# Recognizing a charged, mixed surface on a yippee-like protein

The binding site on protein yippee-like mixes charged side chains with aromatic and aliphatic ones, across both strands and loops. A binder must cover the nonpolar patches while giving nearby polar groups partners to replace the water they lose. The binder here is a nanobody, with three recognition loops, CDR1 to CDR3.

Target sequence: MGLSYNIYLNSSKIYGCKNCKTHLSNHDDIISRNFRGQHGKAYLFDNVVNVTESEPNERNMTTGRHIVRDIHCRQCKETVGWKYDKAYEASEKYKEGKFILEGELLCTVS

Starting nanobody: EVQLVESGGGLVQPGGSLRLSCAASGFTFSDYYMSWVRQAPGKGLEWVADISRDSSFLYYVDSVKGRFTISRDNAKKSLYLQMNSLRAEDTAVYYCARDDGDYNDDGGTYHRGQGTLVTVSS

Structure prediction before any mutation:
Amino acid sequence: MGLSYNIYLNSSKIYGCKNCKTHLSNHDDIISRNFRGQHGKAYLFDNVVNVTESEPNERNMTTGRHIVRDIHCRQCKETVGWKYDKAYEASEKYKEGKFILEGELLCTVS
Amino acid sequence: EVQLVESGGGLVQPGGSLRLSCAASGFTFSDYYMSWVRQAPGKGLEWVADISRDSSFLYYVDSVKGRFTISRDNAKKSLYLQMNSLRAEDTAVYYCARDDGDYNDDGGTYHRGQGTLVTVSS
């Protein structure tokens, strides 16, 4: 059942769910800060923990069509971002398997 | 109309401190994600720090982490950057930026002021 949701990260800054503080990722996993979500600035992360994934859904984005899954905090079920399953444009393939967390849905939990 | 007015820059010695302020008007300040961005002489823009609407999420570029603190006061419609342990490489024009992003998966636009110059020199 449950391991600690405090996955040990080698960063000085850990980000958690804004609603319940469950740890989701850390600063060192940020790949890019050039993203926007429905709630403002968003960040592309290499790895995210303690989330559940929705069914895949096709989404039209500024950079083309993608297959994404909404991701939710495992503890409180609040939506926190999405995961890229597939990018149809070759230049966008680097996103596949990576996660968006929206800054307004996060808190700094140091 | 949207206005962002930065202040607090100046000449300071290495190791010193400055506090930058940004007065916002013409929009509902508390609805927006805010950033400090800087441009060193002859260089491109560097996003230095980000703060969410209620301050619960903060981001800093690695070169300033532990030295700079972003904060906001929504009642006063103001954004701040406390800069400690300043170094020569912090010399730049500092801009207050409002994130104008729309829903999408890539970078959006932003609104910024005219900037305030910080010079760190002995």
């Amino acid at each position: 059942m449950g391991l600690s949701y405090n996955i040990y990260l080698n960063s000085s800054k850990i980000y958690g769910c804004k609603n319940c503080k469950t740890h989701l990722s850390n600063h060192d996993d940020i790949i890019s800060r050039n993203f926007r979500g429905q709630h403002g600035k968003a960040y592309l992360f290499d790895n995210v923990v303690n989330v559940t994934e929705s069914e895949p859904n096709e989404r039209n984005m500024t950079t083309g069509r993608h297959i994404v899954r909404d991701i939710h905090c495992r503890q409180c079920k609040e939506t926190v971002g999405w995961k890229y399953d597939k990018a149809y444009e070759a230049s966008e393939k680097y996103k596949e398997g990576k996660f968006i967390l929206e800054g307004e849905l996060l808190c700094t939990v140091s | 109309e949207v206005q962002l007015v930065e202040s607090g820059g100046g000449l300071v010695q290495p190791g010193g401190s400055l506090r930058l302020s940004c007065a916002a008007s013409g929009f509902t300040f508390s609805d927006y994600y805010m950033s400090w961005v800087r441009q060193a002489p002859g260089k491109g823009l560097e996003w230095v720090a980000d703060i969410s609407r209620d301050s619960s999420f903060l981001y800093y570029v690695d070169s300033v982490k532990g030295r700079f603190t972003i904060s906001r006061d929504n009642a006063k419609k103001s954004l701040y950057l406390q800069m400690n342990s300043l170094r020569a490489e912090d010399t730049a024009v500092y801009y207050c930026a409002r994130d104008d992003g729309d829903y999408n998966d890539d970078g959006g636009t932003y609104h910024r002021g005219q900037g305030t110059l910080v010079t760190v020199s002995s």

All structures and binding outcomes here are computed predictions, and none comes from an experiment. Residues are numbered sequentially along each chain, not by an antibody scheme. Each mutant is made from the running best, initially the starting nanobody, and mutations are always in the binder.

## The flanks of CDR2 and CDR3

The first mutant combines D54W and T109Y. Asp54 forms a salt bridge with target Lys18 but lies near the like charge of target Glu104, while Thr109 grazes target Arg36. Predicted affinity decreases. No reliable pose emerges, though losing the bridge may cost more than relieving the repulsion gains.

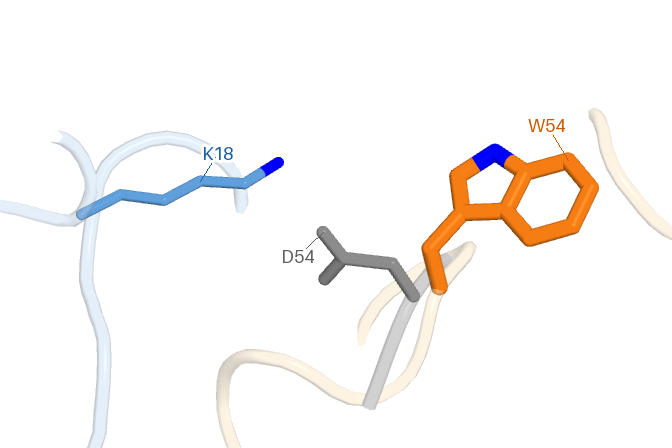
D54W beside target Lys18, with the old side chain gray, the new one orange and the target blue. Here and below, any dashes link polar atoms that lie close in one sampled model; some don't hold up in repeat predictions, and the text doesn't count them.

D105S and G108R alter CDR3. Asp105 rests on target Phe35 and Met61, hydrogen-bonds to Thr63 and pairs with Lys95; Gly108 skims target Arg36. The pair lowers predicted affinity and leaves the pose uncertain. Serine cannot keep the ion pair, and the new arginine may repel Arg36.

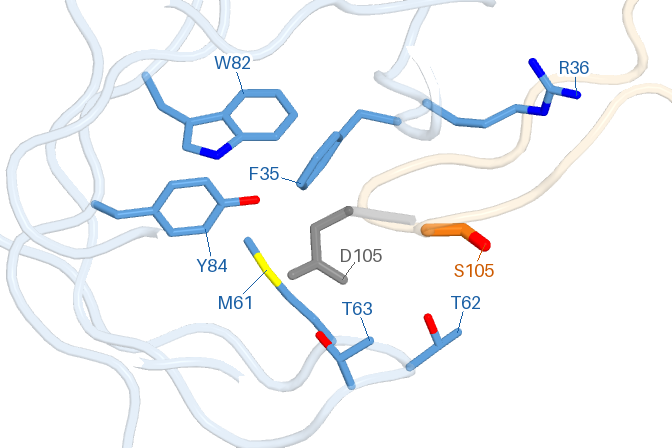
D105S among target Phe35, Met61, Thr63 and their neighbors.

D31K reverses a CDR1 charge that has no steady partner, and T109S trims the threonine near target Arg36. Predicted affinity holds level. Lys31 finds no partner and Ser109 stays marginal, suggesting peripheral positions, although binder Ser52 and Tyr103 lose contacts.

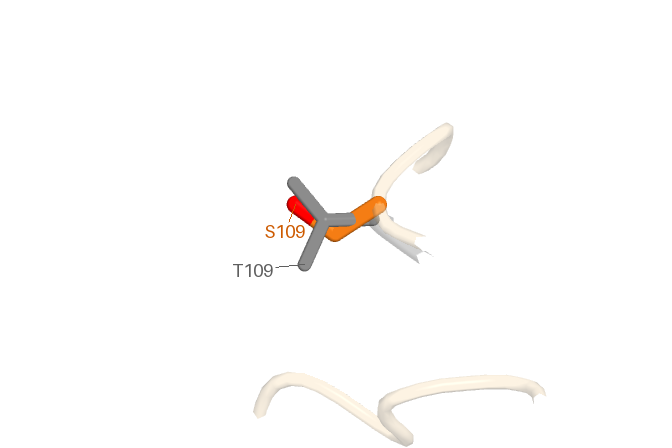
T109S, with no target residue near enough to draw.

Next come S56D and N104Q. Ser56 lies against target Cys107 and hydrogen-bonds to the backbones of Leu106 and Thr108; Asn104 only brushes target Arg36, Gly37, Thr62 and Trp82. There is little change in predicted affinity. Asp56 keeps the Thr108 bond but trades the other contacts for a salt bridge to target Lys18, and Gln104 settles on Gly37. Gains and losses may cancel.

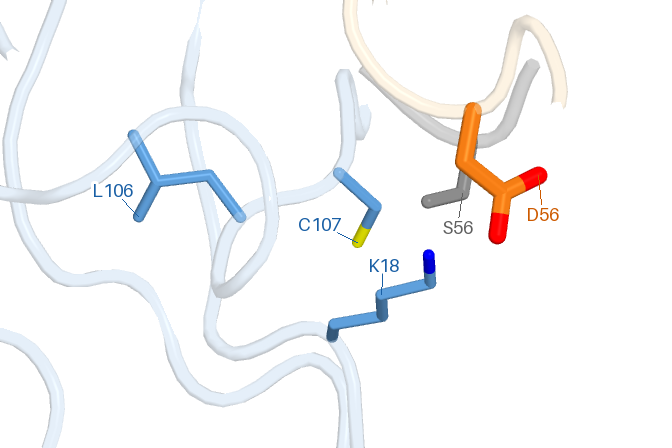
S56D with target Lys18, Leu106 and Cys107.

## Around target Tyr43 and Glu104

D50T is paired with G108S, at the glycine bordering target Arg36. Asp50, in CDR2, forms a salt bridge with target Arg33, lies against Lys41 and hydrogen-bonds to Tyr43. Predicted affinity falls sharply, with no dependable pose. Neutral threonine plausibly suits this basic patch poorly, but the second mutation may contribute.

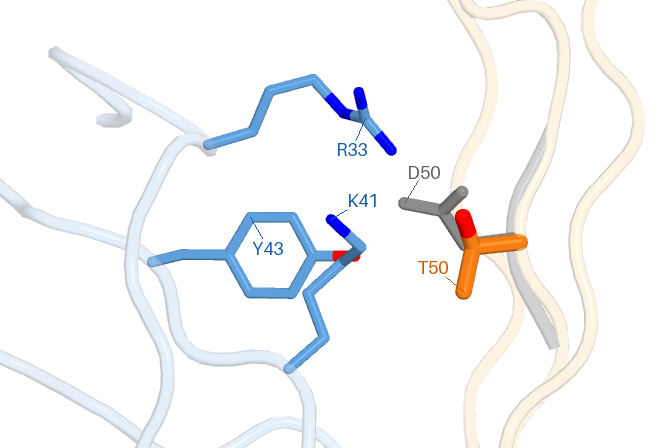
D50T laid onto the earlier pose, near target Arg33, Lys41 and Tyr43.

D50Y and D105Q replace the carboxylates that pair with target Arg33 and Lys95. A large decrease in predicted affinity follows. The mutant cannot be placed reliably; lost charge pairing and the bulk of tyrosine are both possible causes.

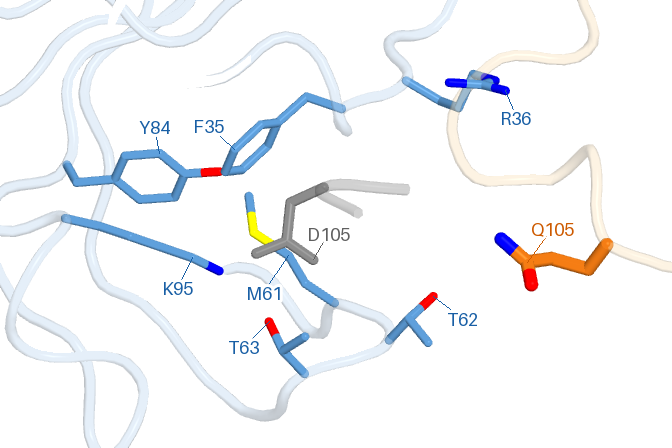
D105Q laid onto the earlier pose, near target Met61, Thr63 and Lys95.

Y33F removes the CDR1 hydroxyl that bonds to target Tyr43, from a ring touching Lys41, Gly103 and Glu104. S52F enlarges a CDR2 serine resting on that same glutamate. Predicted affinity drops steeply. Without a trustworthy pose, crowding by Phe52 is only a conjecture.

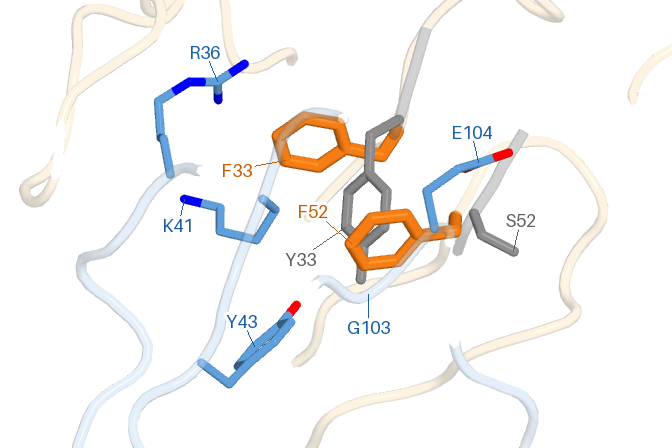
Y33F and S52F near target Lys41, Tyr43 and Glu104.

R53Y changes the CDR2 arginine paired with target Glu104, and D105L changes the aspartate bonded to target Thr63 and Lys95. The loss of predicted affinity is large, and the binding geometry is unresolved. Neither replacement can form a salt bridge, which may explain the result.

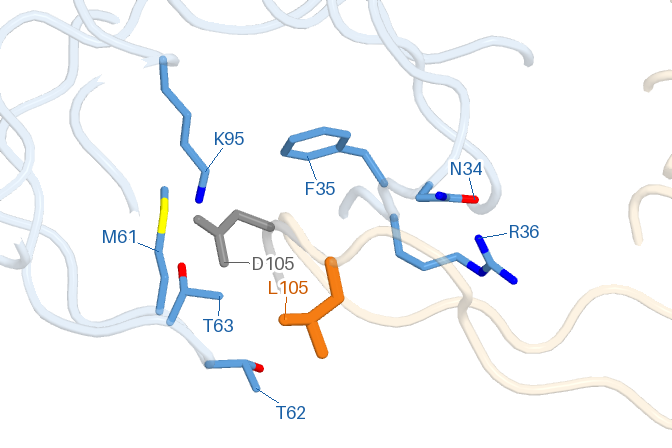
D105L laid onto the earlier pose, among target Phe35, Met61, Thr63 and Lys95.

## CDR3 and the target's loops

N104W enlarges the loosely engaged asparagine, while G107A adds a methyl group where the binder's backbone bonds to that of target Asn34. Predicted affinity stays about the same. Trp104 reaches target Met61 and Trp82, but Ala107 loses the backbone bond, perhaps offsetting the added packing.

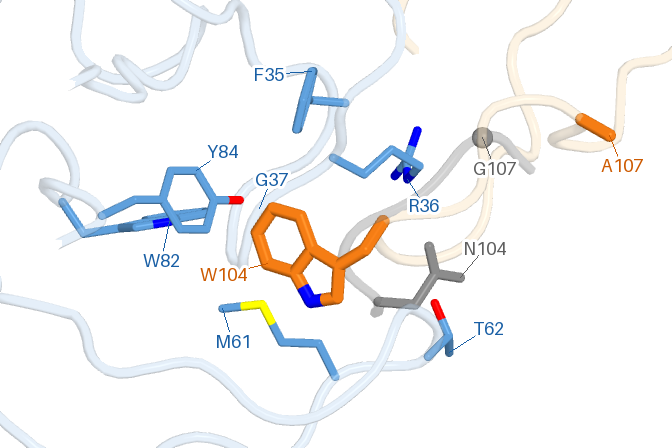
N104W and G107A near target Met61 and Trp82, with the old binder laid onto the new pose.

F57Y adds a hydroxyl to a CDR2 ring nestled among target Tyr15, Tyr43, Gly103 and Leu106. D99E lengthens a CDR3 aspartate that pairs with target Arg36 and bonds to the Lys41 backbone. Together they greatly reduce predicted affinity. No credible pose remains, suggesting that at least one site demands an exact fit.

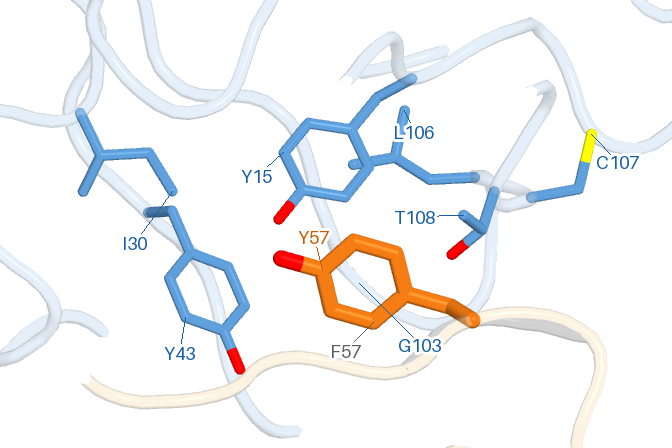
F57Y among target Tyr15, Tyr43, Gly103 and Leu106.

N104I puts a branched hydrocarbon in place of the lightly touching asparagine, and D106S shortens an aspartate lying on target Thr62 and Thr63. Predicted affinity increases, and this mutant replaces the starting nanobody as the running best. Ile104 meets target Gly37 and Gln38, Ser106 meets Phe35, and binder Asp105 gains hydrogen bonds to the backbones of target Arg36 and Thr63. The loop seems to seat better, though neither mutation can be credited alone.

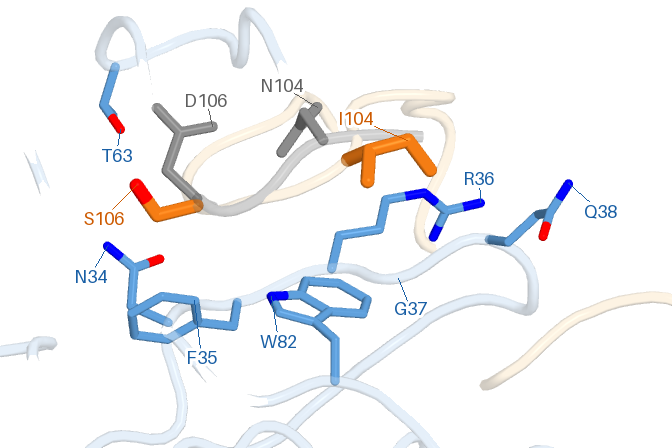
N104I and D106S with target Phe35, Gly37, Gln38 and Thr63.

## CDR2 against the target's strands

R53S and Y59L both lie in CDR2. In the running best, Arg53 touches target Glu104 and bonds to the His39 backbone, while Tyr59 covers target His27, Ile30, Arg33 and Tyr43. Predicted affinity rises, and both mutations are carried forward. Ser53 hydrogen-bonds to Glu104, and Leu59 keeps the tyrosine's partners while adding target Tyr15. Leucine may fit this patch more closely.

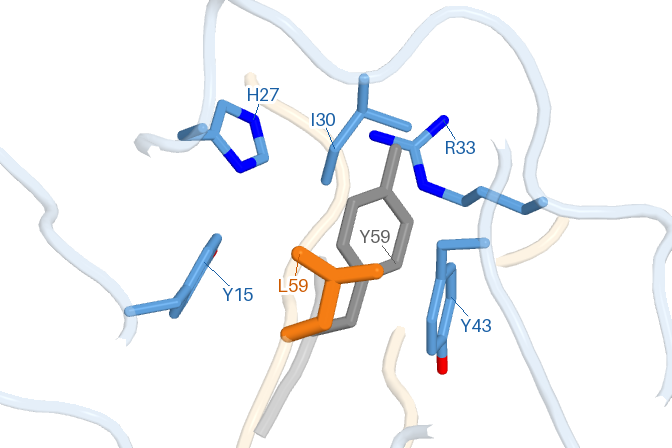
Y59L among target Tyr15, His27, Ile30, Arg33 and Tyr43.

D50E extends the aspartate whose steady contact is now its bond to target Tyr43, and G108R replaces a glycine with no lasting contact. Predicted affinity decreases greatly, and the pose is indeterminate. Charge alone may be insufficient at position 50, but Arg108 also appears in an earlier unfavorable mutant and could be responsible.

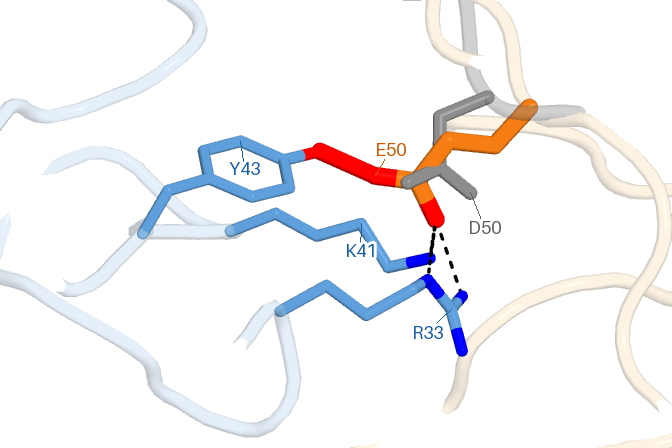
D50E beside target Arg33, Lys41 and Tyr43.

S56H replaces the serine bonded to the target backbone at Leu106 and Thr108. F57V shrinks its neighbor, which lies on target Tyr15, Tyr43, Gly103, Leu106 and Cys107. The result is a steep fall in predicted affinity, with no convincing pose. Valine probably underfills the hollow, and histidine may not reproduce serine's hydrogen bonding.

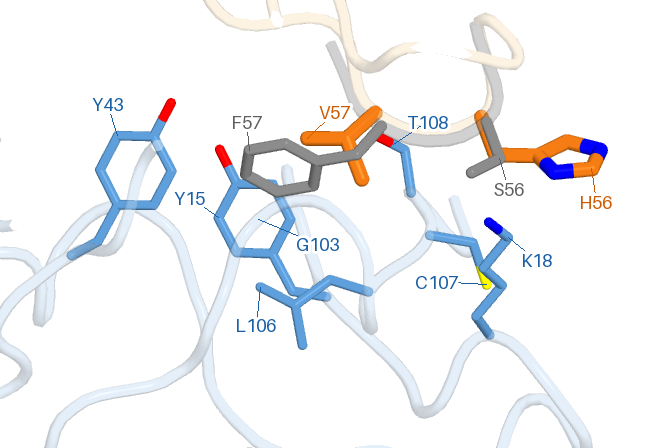
S56H and F57V near target Tyr15, Lys18, Tyr43 and Leu106.

## Aromatic positions across the binder's loops

Y33A removes the CDR1 ring that contacts target Lys41, Tyr43, Gly103 and Glu104. Y103F takes the hydroxyl from a CDR3 ring that skirts target Arg36, Gly37 and Thr62. An increase in predicted affinity makes this the running best. Phe103 lies against Arg36 and Thr62, binder Asp50 and Ser56 gain packing, and Ala33 scarcely reaches Glu104. Tyr33 appears dispensable here despite its many contacts, although either mutation could supply the gain.

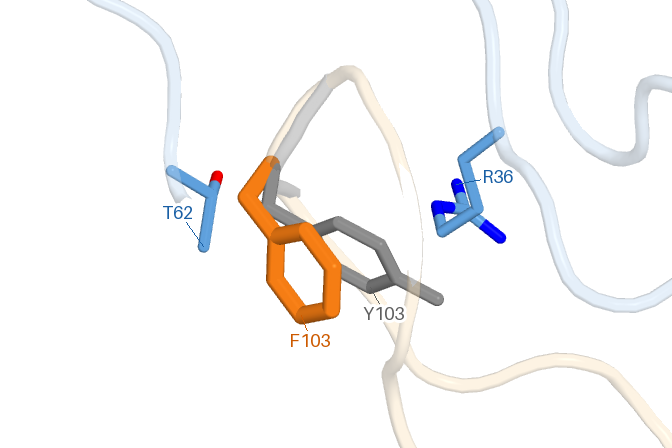
Y103F with target Arg36 and Thr62.

F57Y returns with G107T, altering the ring beside target Tyr15 and the glycine bonded to target Asn34. Predicted affinity is much lower, and no pose is well defined. Both mutants containing Tyr57 fare badly, consistent with a hollow that rejects a hydroxyl, but threonine could also distort CDR3.

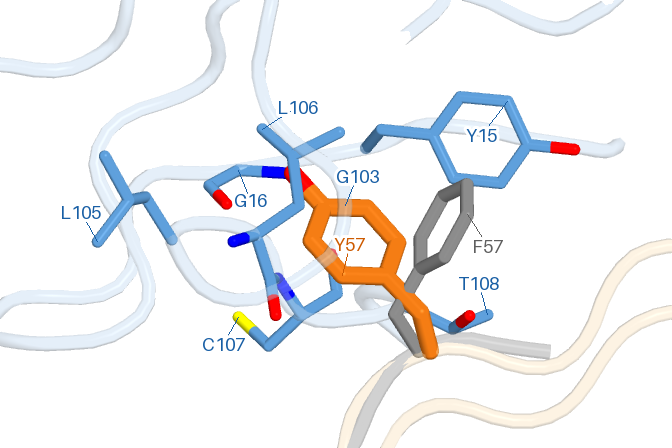
F57Y laid onto the earlier pose, near target Tyr15, Gly103, Leu106 and Cys107.

Y32F changes a CDR1 residue without steady contacts, and S53R restores arginine where serine bonds to target Glu104. Predicted affinity is essentially unchanged, so the running best stands. Arg53 forms a salt bridge with Glu104, while binder Ser56 loses some packing. Either polar residue seems adequate at position 53.

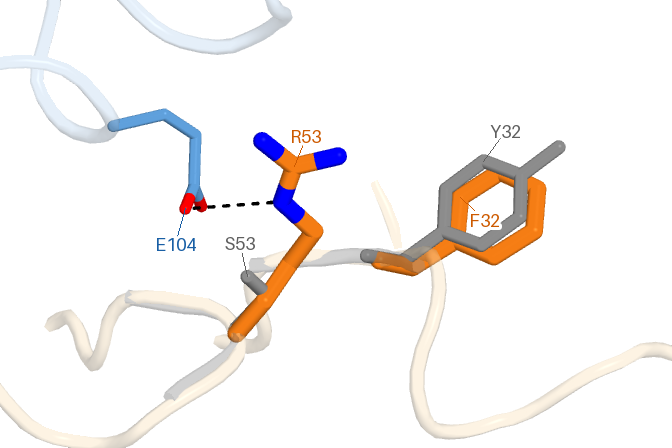
S53R and Y32F with target Glu104.

Y32H changes the same unengaged tyrosine, and L59N replaces the leucine lying on target Tyr15, His27, Ile30, Arg33 and Tyr43. Predicted affinity decreases. His32 just reaches target Glu104, and Asn59 hydrogen-bonds to Tyr15 and His27. Those bonds probably fail to repay the lost nonpolar packing.

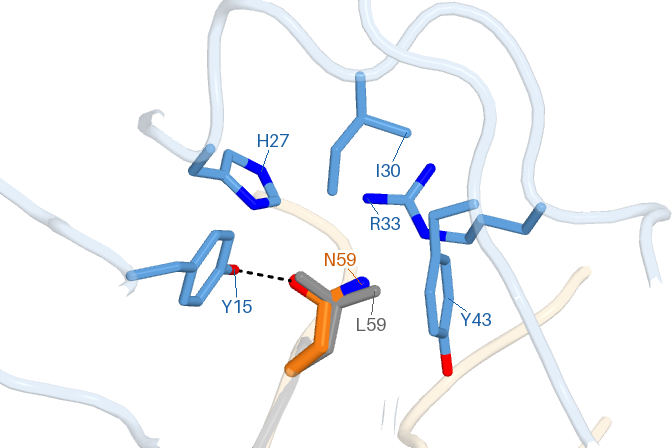
L59N among target Tyr15, His27, Ile30, Arg33 and Tyr43.

## The interface as a whole

The overall best carries Y33A, R53S, Y59L, Y103F, N104I and D106S. Its predicted affinity is far above that of the starting nanobody, and its interface is modelled with moderate confidence.

Final nanobody: EVQLVESGGGLVQPGGSLRLSCAASGFTFSDYAMSWVRQAPGKGLEWVADISSDSSFLLYVDSVKGRFTISRDNAKKSLYLQMNSLRAEDTAVYYCARDDGDFIDSGGTYHRGQGTLVTVSS

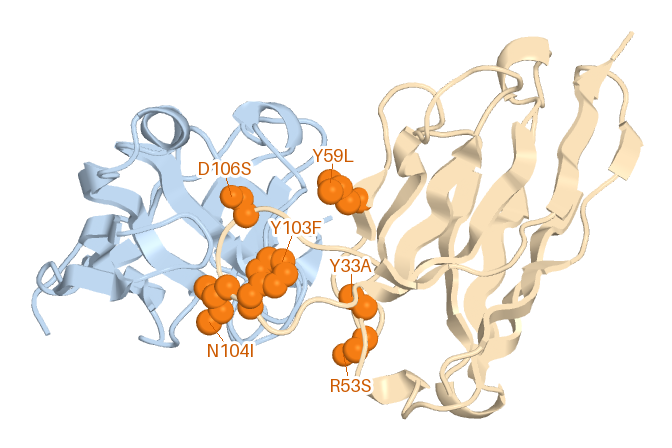
The final complex, with the target pale blue, the binder pale orange and the mutated side chains as orange spheres.

The predictions favor a CDR2 with Phe57 and Leu59 packed around target Tyr15 and Tyr43. Short polar side chains surround them: Asp50 for target Tyr43, Asp54 for Lys18, and serine or aspartate at 56, whose backbone pairs with target Thr108. Position 53 accepts serine or arginine opposite target Glu104.

In CDR3, they favor Asp99 and Asp105 opposite target Arg36 and Lys95, nonpolar Phe103 and Ile104, a small Ser106, and Gly107 for backbone pairing with target Asn34. Because mutations come in pairs, these individual preferences remain inferences. The predictions argue against neutralizing the key aspartates, lengthening those at 50 or 99, adding bulk at 52 or 108, shrinking or hydroxylating Phe57, and exchanging the packing of Leu59 for hydrogen bonds.